Mutations in a minibinder against ribosome-binding factor A

The target was ribosome-binding factor A from Spirochaetaceae.

Target sequence: MASFRRERIANLIREEVSRLILRGEIKDPRVDTLVSVHRVEVSKDLDTARLFVGGFLDEAALETCVEGLNSAAGFIQARLARAIQTRNTPKVRFYLDRSIEEGFAMNQRLKELGSETSDGEVSKAPDERTDSSG

Starting binder: SREEEREILRYLGTHLMRLIRGFLEILADPGEDDDRVKEQIRRQLRRLMSLIRKLIEEGKNDPDSAPEYIRQLEEILRRLEEVYAIASQ

Computed backbone of the complex, before any changes:
Amino acid sequence: MASFRRERIANLIREEVSRLILRGEIKDPRVDTLVSVHRVEVSKDLDTARLFVGGFLDEAALETCVEGLNSAAGFIQARLARAIQTRNTPKVRFYLDRSIEEGFAMNQRLKELGSETSDGEVSKAPDERTDSSG
Amino acid sequence: SREEEREILRYLGTHLMRLIRGFLEILADPGEDDDRVKEQIRRQLRRLMSLIRKLIEEGKNDPDSAPEYIRQLEEILRRLEEVYAIASQ
């Protein structure tokens, strides 16, 4: 029974925090709205919650986003207090989800696909012959 | 690789679909900052659609890509386009 209650509270936290992020209500500029709360672990006494995040950002951008989320933790907790009917609203702390099986391939592809400036218009076939004539 | 494609689809099926559900819930009741919130959602959807289109293009150029991988990505793209249309009303 205790594990069901913690899991239920964890789901409520995930949903409300996700909503705050998606609505842009967390004003720290480091917080990107393409971050996803992967899972929430609530302590046995319901006093703390650890939120593990990933998303559609490369690892460096995710680390920056985690810093912004933790800077806003007090604001987030206050909003959770209104949304969740518990005696204690858990204090929140955000962590990068470092699960290697989950998200590694996606993170690598996001890094590669997001580096558009490195493409450099190397397809110069219309205007410029390459020196490949050598 | 097939392993990477399965991993990507699993990640999208869990986390992208969760974002889409969140967007739809917000769009159903956007509140007082309606225009700002809709524009923010449209911006995020454009970023996600761009990502999915690039994955589709890469998969179509890879002879080892599974047809079902590409088909699933195309279905995801269509769903993102539907949510984008809702955000644009």

All structures and outcomes here were computed predictions, and no affinity was measured.

The first design carried Q44D in binder helix 2 and was predicted to be helpful. The shorter aspartate kept the glutamine's hydrogen bond to target T33 and its contact with L34, while binder Q40 took over the packing against T33 and also hydrogen-bonded to it. This may have outweighed a like charge near target D32 and the loss of binder Y11's hydrogen bond to target H38. The design became the template, the running best on which further mutations were made.

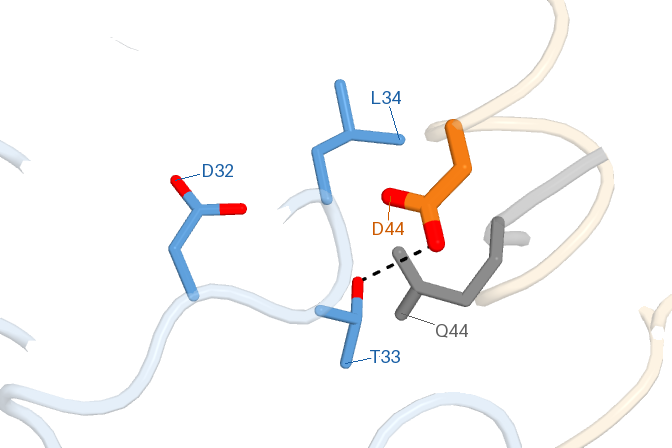
Q44D beside target D32, T33 and L34, with the old side chain gray, the new one orange and target residues blue. Throughout, dashed lines are the polar contacts of just the one model drawn; the text goes by what most predictions agree on, which may be fewer bonds.

H15K, in helix 1, was expected to be harmless. Lysine lay against target H38 and F56 as histidine had, and turned a hydrogen bond with target E102 into a salt bridge. Elsewhere, hydrogen bonds to target R23 disappeared. The template stayed as it was.

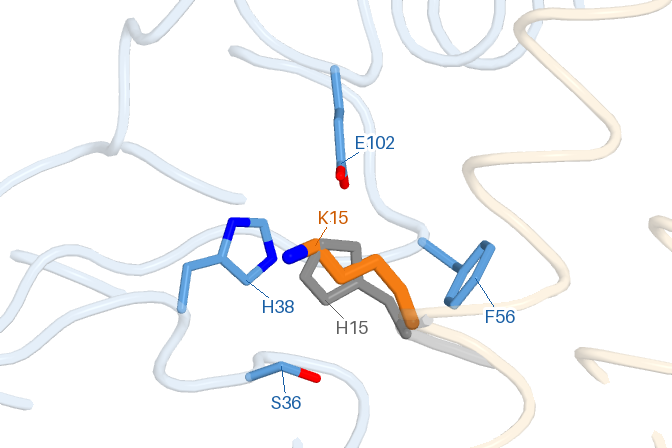
H15K with target S36, H38, F56 and E102.

G22I, also in helix 1, was predicted to make no real difference. Glycine had only grazed target L22, whereas isoleucine rested on target R19 and L22. Binder L12 and H15 lost contact with target F56, perhaps cancelling the gain, and the mutation was dropped.

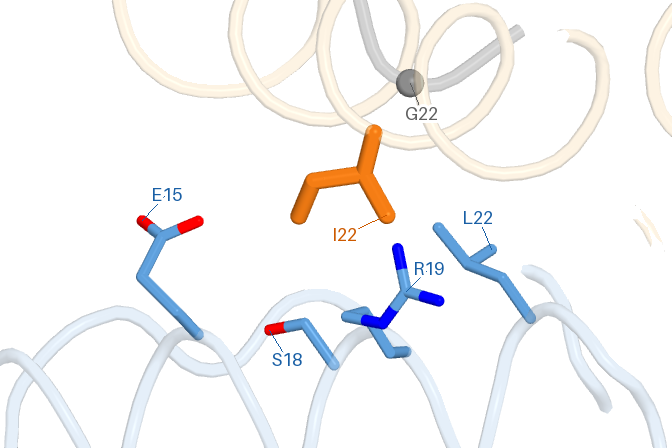
G22I near target E15, S18, R19 and L22.

Together, L19F in helix 1 and E58G in helix 2 were expected neither to help nor to hurt. Leucine had touched target F56, and the larger ring also reached target L22, L34, V35 and S36, but glycine gave up a salt bridge to target R109. The effects could not be separated, and neither mutation was kept.

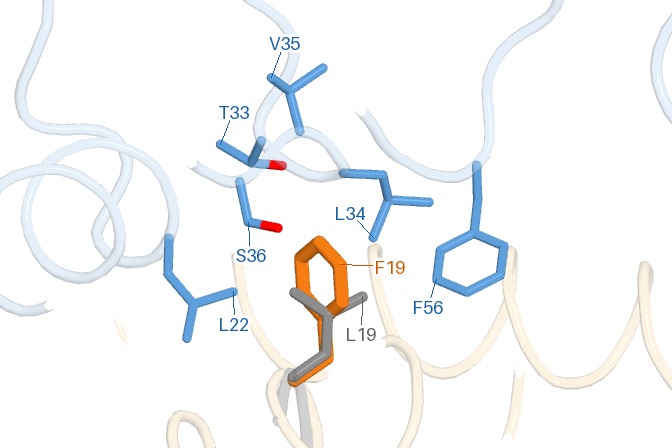
L19F among target L22, L34, V35, S36 and F56.

The prediction for L55M in helix 2 was neutral. The flexible methionine retained leucine's contact with target R109 and added target M106, without earning a place in the template.

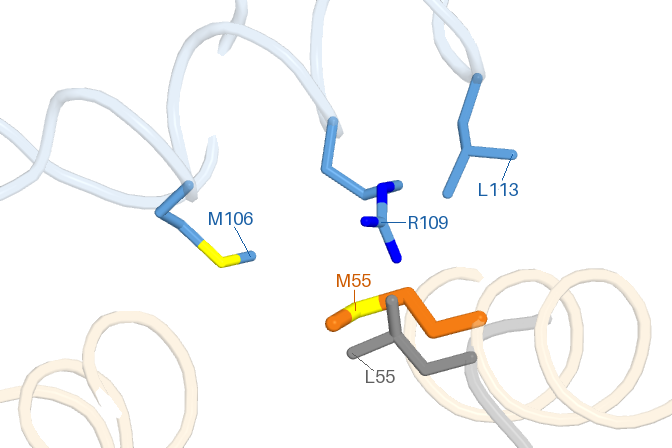
L55M facing target M106, R109 and L113.

L16F, in helix 1, was predicted to be harmful. Leucine had sat against target F56, which phenylalanine hardly reached, and binder H15 and P30 lost contacts too. The rigid ring probably fitted this space poorly.

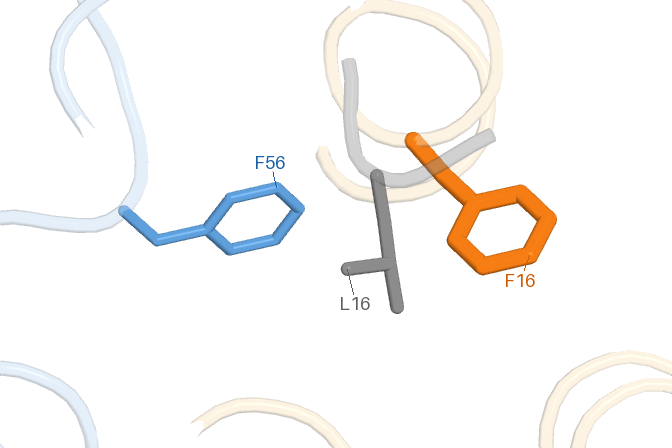
L16F next to target F56.

L48N, in helix 2, was expected to hurt badly. Leucine had nestled against target L34 and F56, and with asparagine the complex could not be modelled reliably. A polar amide is costly to bury against hydrophobic side chains, a likely cause.

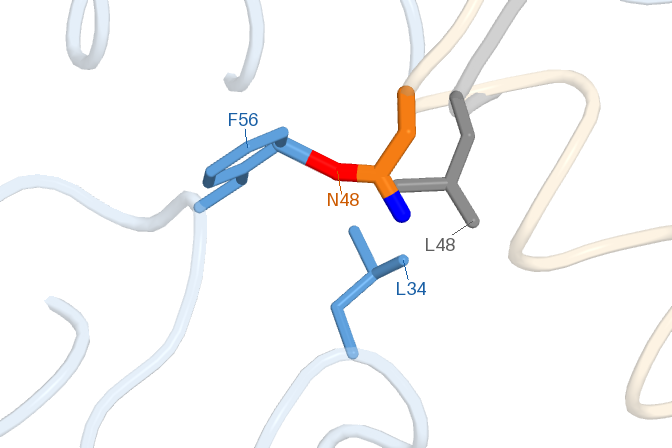
L48N with target L34 and F56.

Nearby, S50D was predicted to be harmless. Neither serine nor aspartate made lasting contact with the target, and serine was retained.

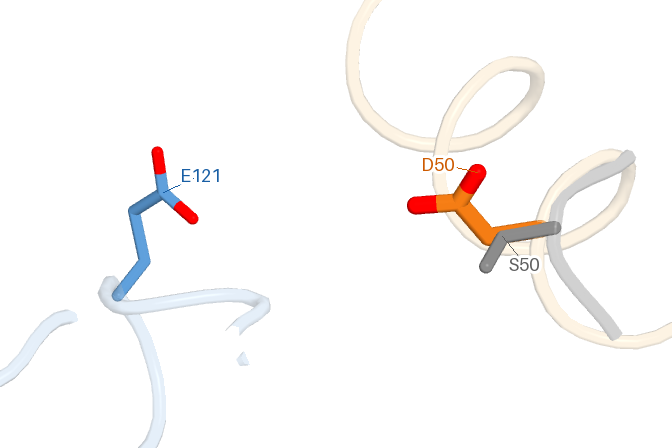
S50D and target E121.

E7F, in helix 1, was expected to have little effect. Like glutamate, the ring touched only target A105, while binder E4 and H15 lost some packing. The template was unchanged.

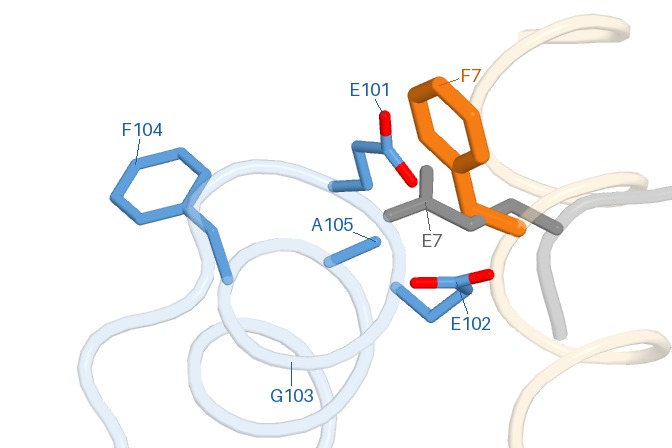
E7F alongside target residues E101 to A105.

L19R, in helix 1, was predicted to help. Where leucine had touched only target F56, arginine lay along target L22 and L34 and hydrogen-bonded to S36 and the backbone of T33, L34 and V35. Arginine combines a long nonpolar stem with a tip rich in hydrogen-bond donors, well suited to exposed backbone carbonyls. Those bonds, unavailable to the earlier phenylalanine, plausibly explained the benefit. L19R joined Q44D in the template.

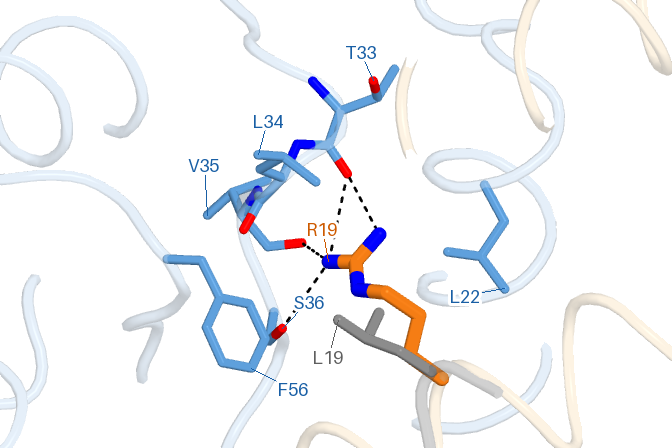
L19R with target L22, T33, L34, V35, S36 and F56.

The helix 1 pair E7L and H15M was predicted to be helpful. Leucine extended position 7's contact from target A105 to E101 and E102, and removing a negative charge beside those glutamates may have eased repulsion. Methionine stayed against target H38 but lacked histidine's hydrogen bond to target E102. Neither mutation could be credited alone, and both entered the template.

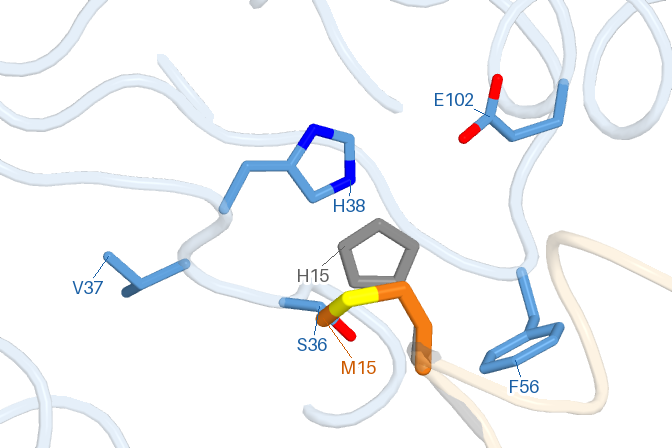
H15M near target S36, V37, H38, F56 and E102.

E32D, in a binder loop, was expected to be harmless. The backbone hydrogen bond from this position to target R23 faded to a marginal contact, apparently at little cost. Glutamate stayed.

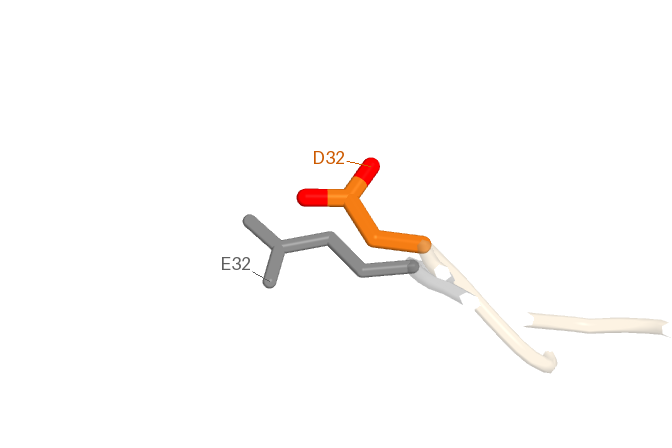
E32D, with no target residue near enough to be shown.

G22I was tried again on the updated template and was predicted to be neutral. Isoleucine made firmer contact with target L22 than glycine had. Target E15 gained a salt bridge with binder R21 but also a like-charged neighbor in binder E25. The mutation was not kept.

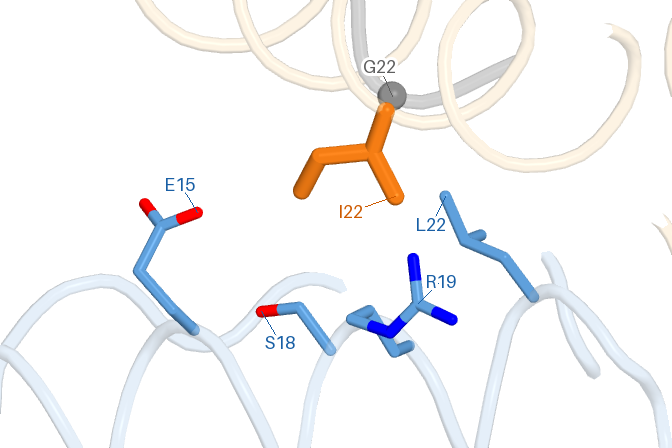
G22I beside target E15, S18, R19 and L22.

Combining V37Y and L48A in helix 2 was expected to hurt. Tyrosine preserved valine's contact with target R23 and added a hydrogen bond to target E25, but alanine fell short of target L34 and F56. Given the L48N result, the missing leucine was the likelier cause, although binder P30 and R36 also lost hydrogen bonds to target R23.

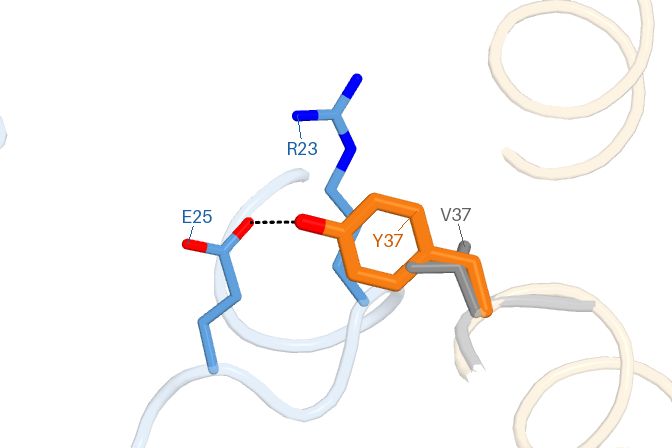
V37Y with target R23 and E25.

M15E in helix 1 with E58K in helix 2 was predicted to be harmless. Glutamate touched target H38 as methionine had. Position 58 lay between opposite charges, so reversing its own exchanged a salt bridge with target R109 for one with target E116. Neither mutation was carried forward.

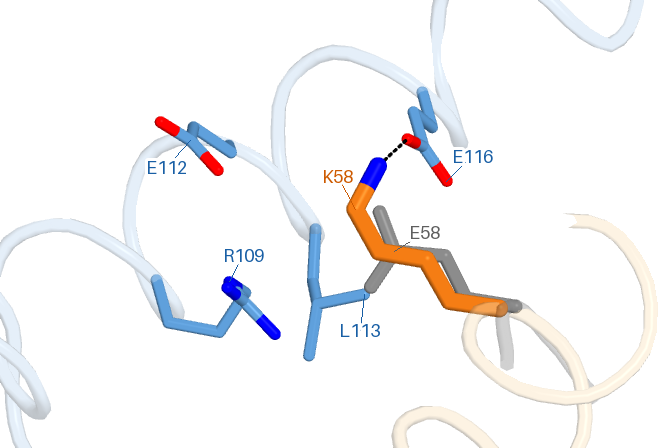
E58K among target R109, E112, L113 and E116.

Little change was expected from F23V in helix 1. The smaller valine still reached target L22, suggesting that this contact did not need a ring. The template kept phenylalanine.

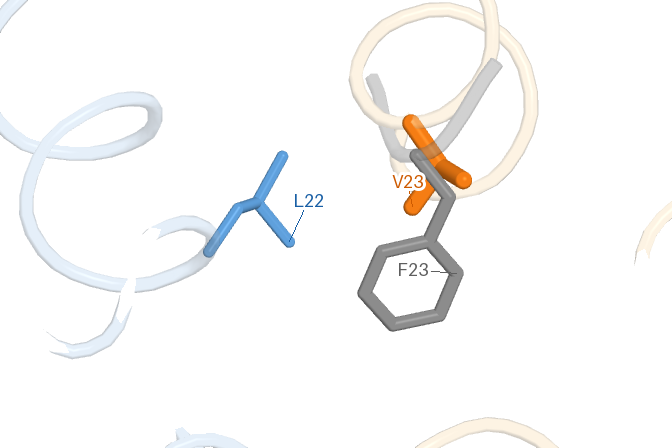
F23V next to target L22.

F23Y, paired with A85E in helix 3, was predicted neither to help nor to hurt. Tyrosine met target L22 as phenylalanine had, and position 85 had no stable target contact before or after. Both were set aside.

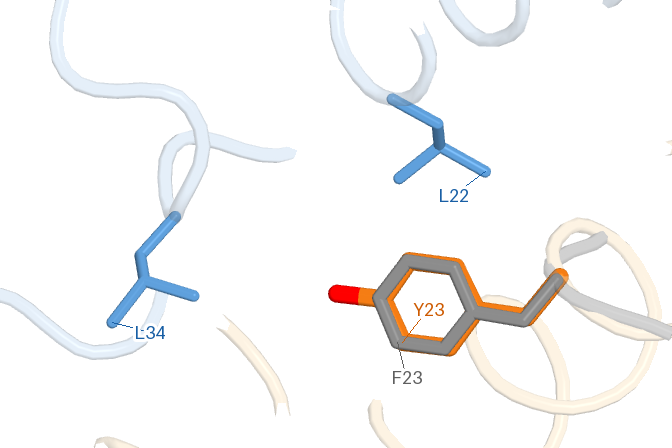
F23Y near target L22 and L34.

A design with Y11N in helix 1 and L48N in helix 2 was predicted to be very harmful. Tyrosine had fitted among target H38, G55, F56, E102, G103 and M106, hydrogen-bonding to H38 and the G55 backbone, while leucine had covered target L34 and F56. With both replaced, no dependable binding arrangement emerged. L48N alone had already done that, so the cost of Y11N remained unknown.

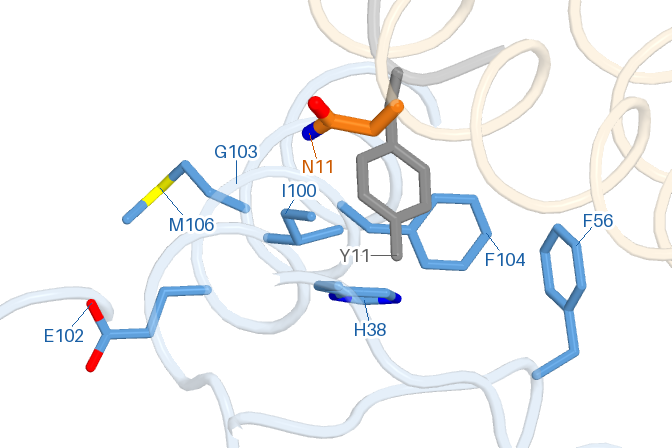
Y11N with target H38, F56, E102, G103 and M106.

Q40T, in helix 2, was expected to be harmless. Glutamine had touched target G24 and hydrogen-bonded to target T33, whereas threonine only brushed that area. The contacts did not explain this tolerance, which cast doubt on binder Q40 as the source of Q44D's benefit. The template stood.

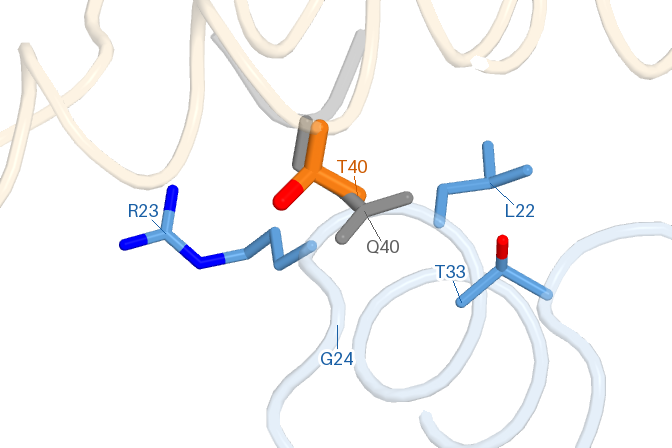
Q40T beside target L22, R23, G24 and T33.

The best design overall carried E7L, H15M, L19R and Q44D. It was predicted to be far better than the start, and its interface was modelled with confidence.

Final binder: SREEERLILRYLGTMLMRRIRGFLEILADPGEDDDRVKEQIRRDLRRLMSLIRKLIEEGKNDPDSAPEYIRQLEEILRRLEEVYAIASQ

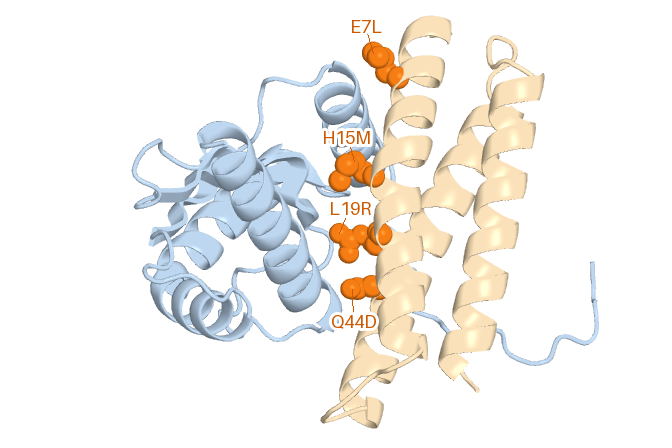
The whole final complex, with the target pale blue, the binder pale orange and the mutated side chains as orange spheres.

Against this target, the predictions favored a hydrophobic center around target L34 and F56, with leucine at binder positions 16 and 48. Binder L12, L51 and the widely connected Y11 also met target F56, though none was tested alone. Beside that center, they favored arginine at binder position 19, bonding to the target backbone from T33 to V35, and aspartate at 44, next to target T33. Leucine at 7 and methionine at 15 were favored as a pair, facing the target's E101 to A105 stretch and H38 respectively.

Binder position 23 accepted valine or an aromatic ring against target L22, and position 58 appeared to accept either charge. Extra contacts from positions 22 and 55 brought no predicted gain. The changes to avoid, according to the predictions, were a bulky ring at binder position 16 and, above all, a polar or probably a very small side chain at position 48.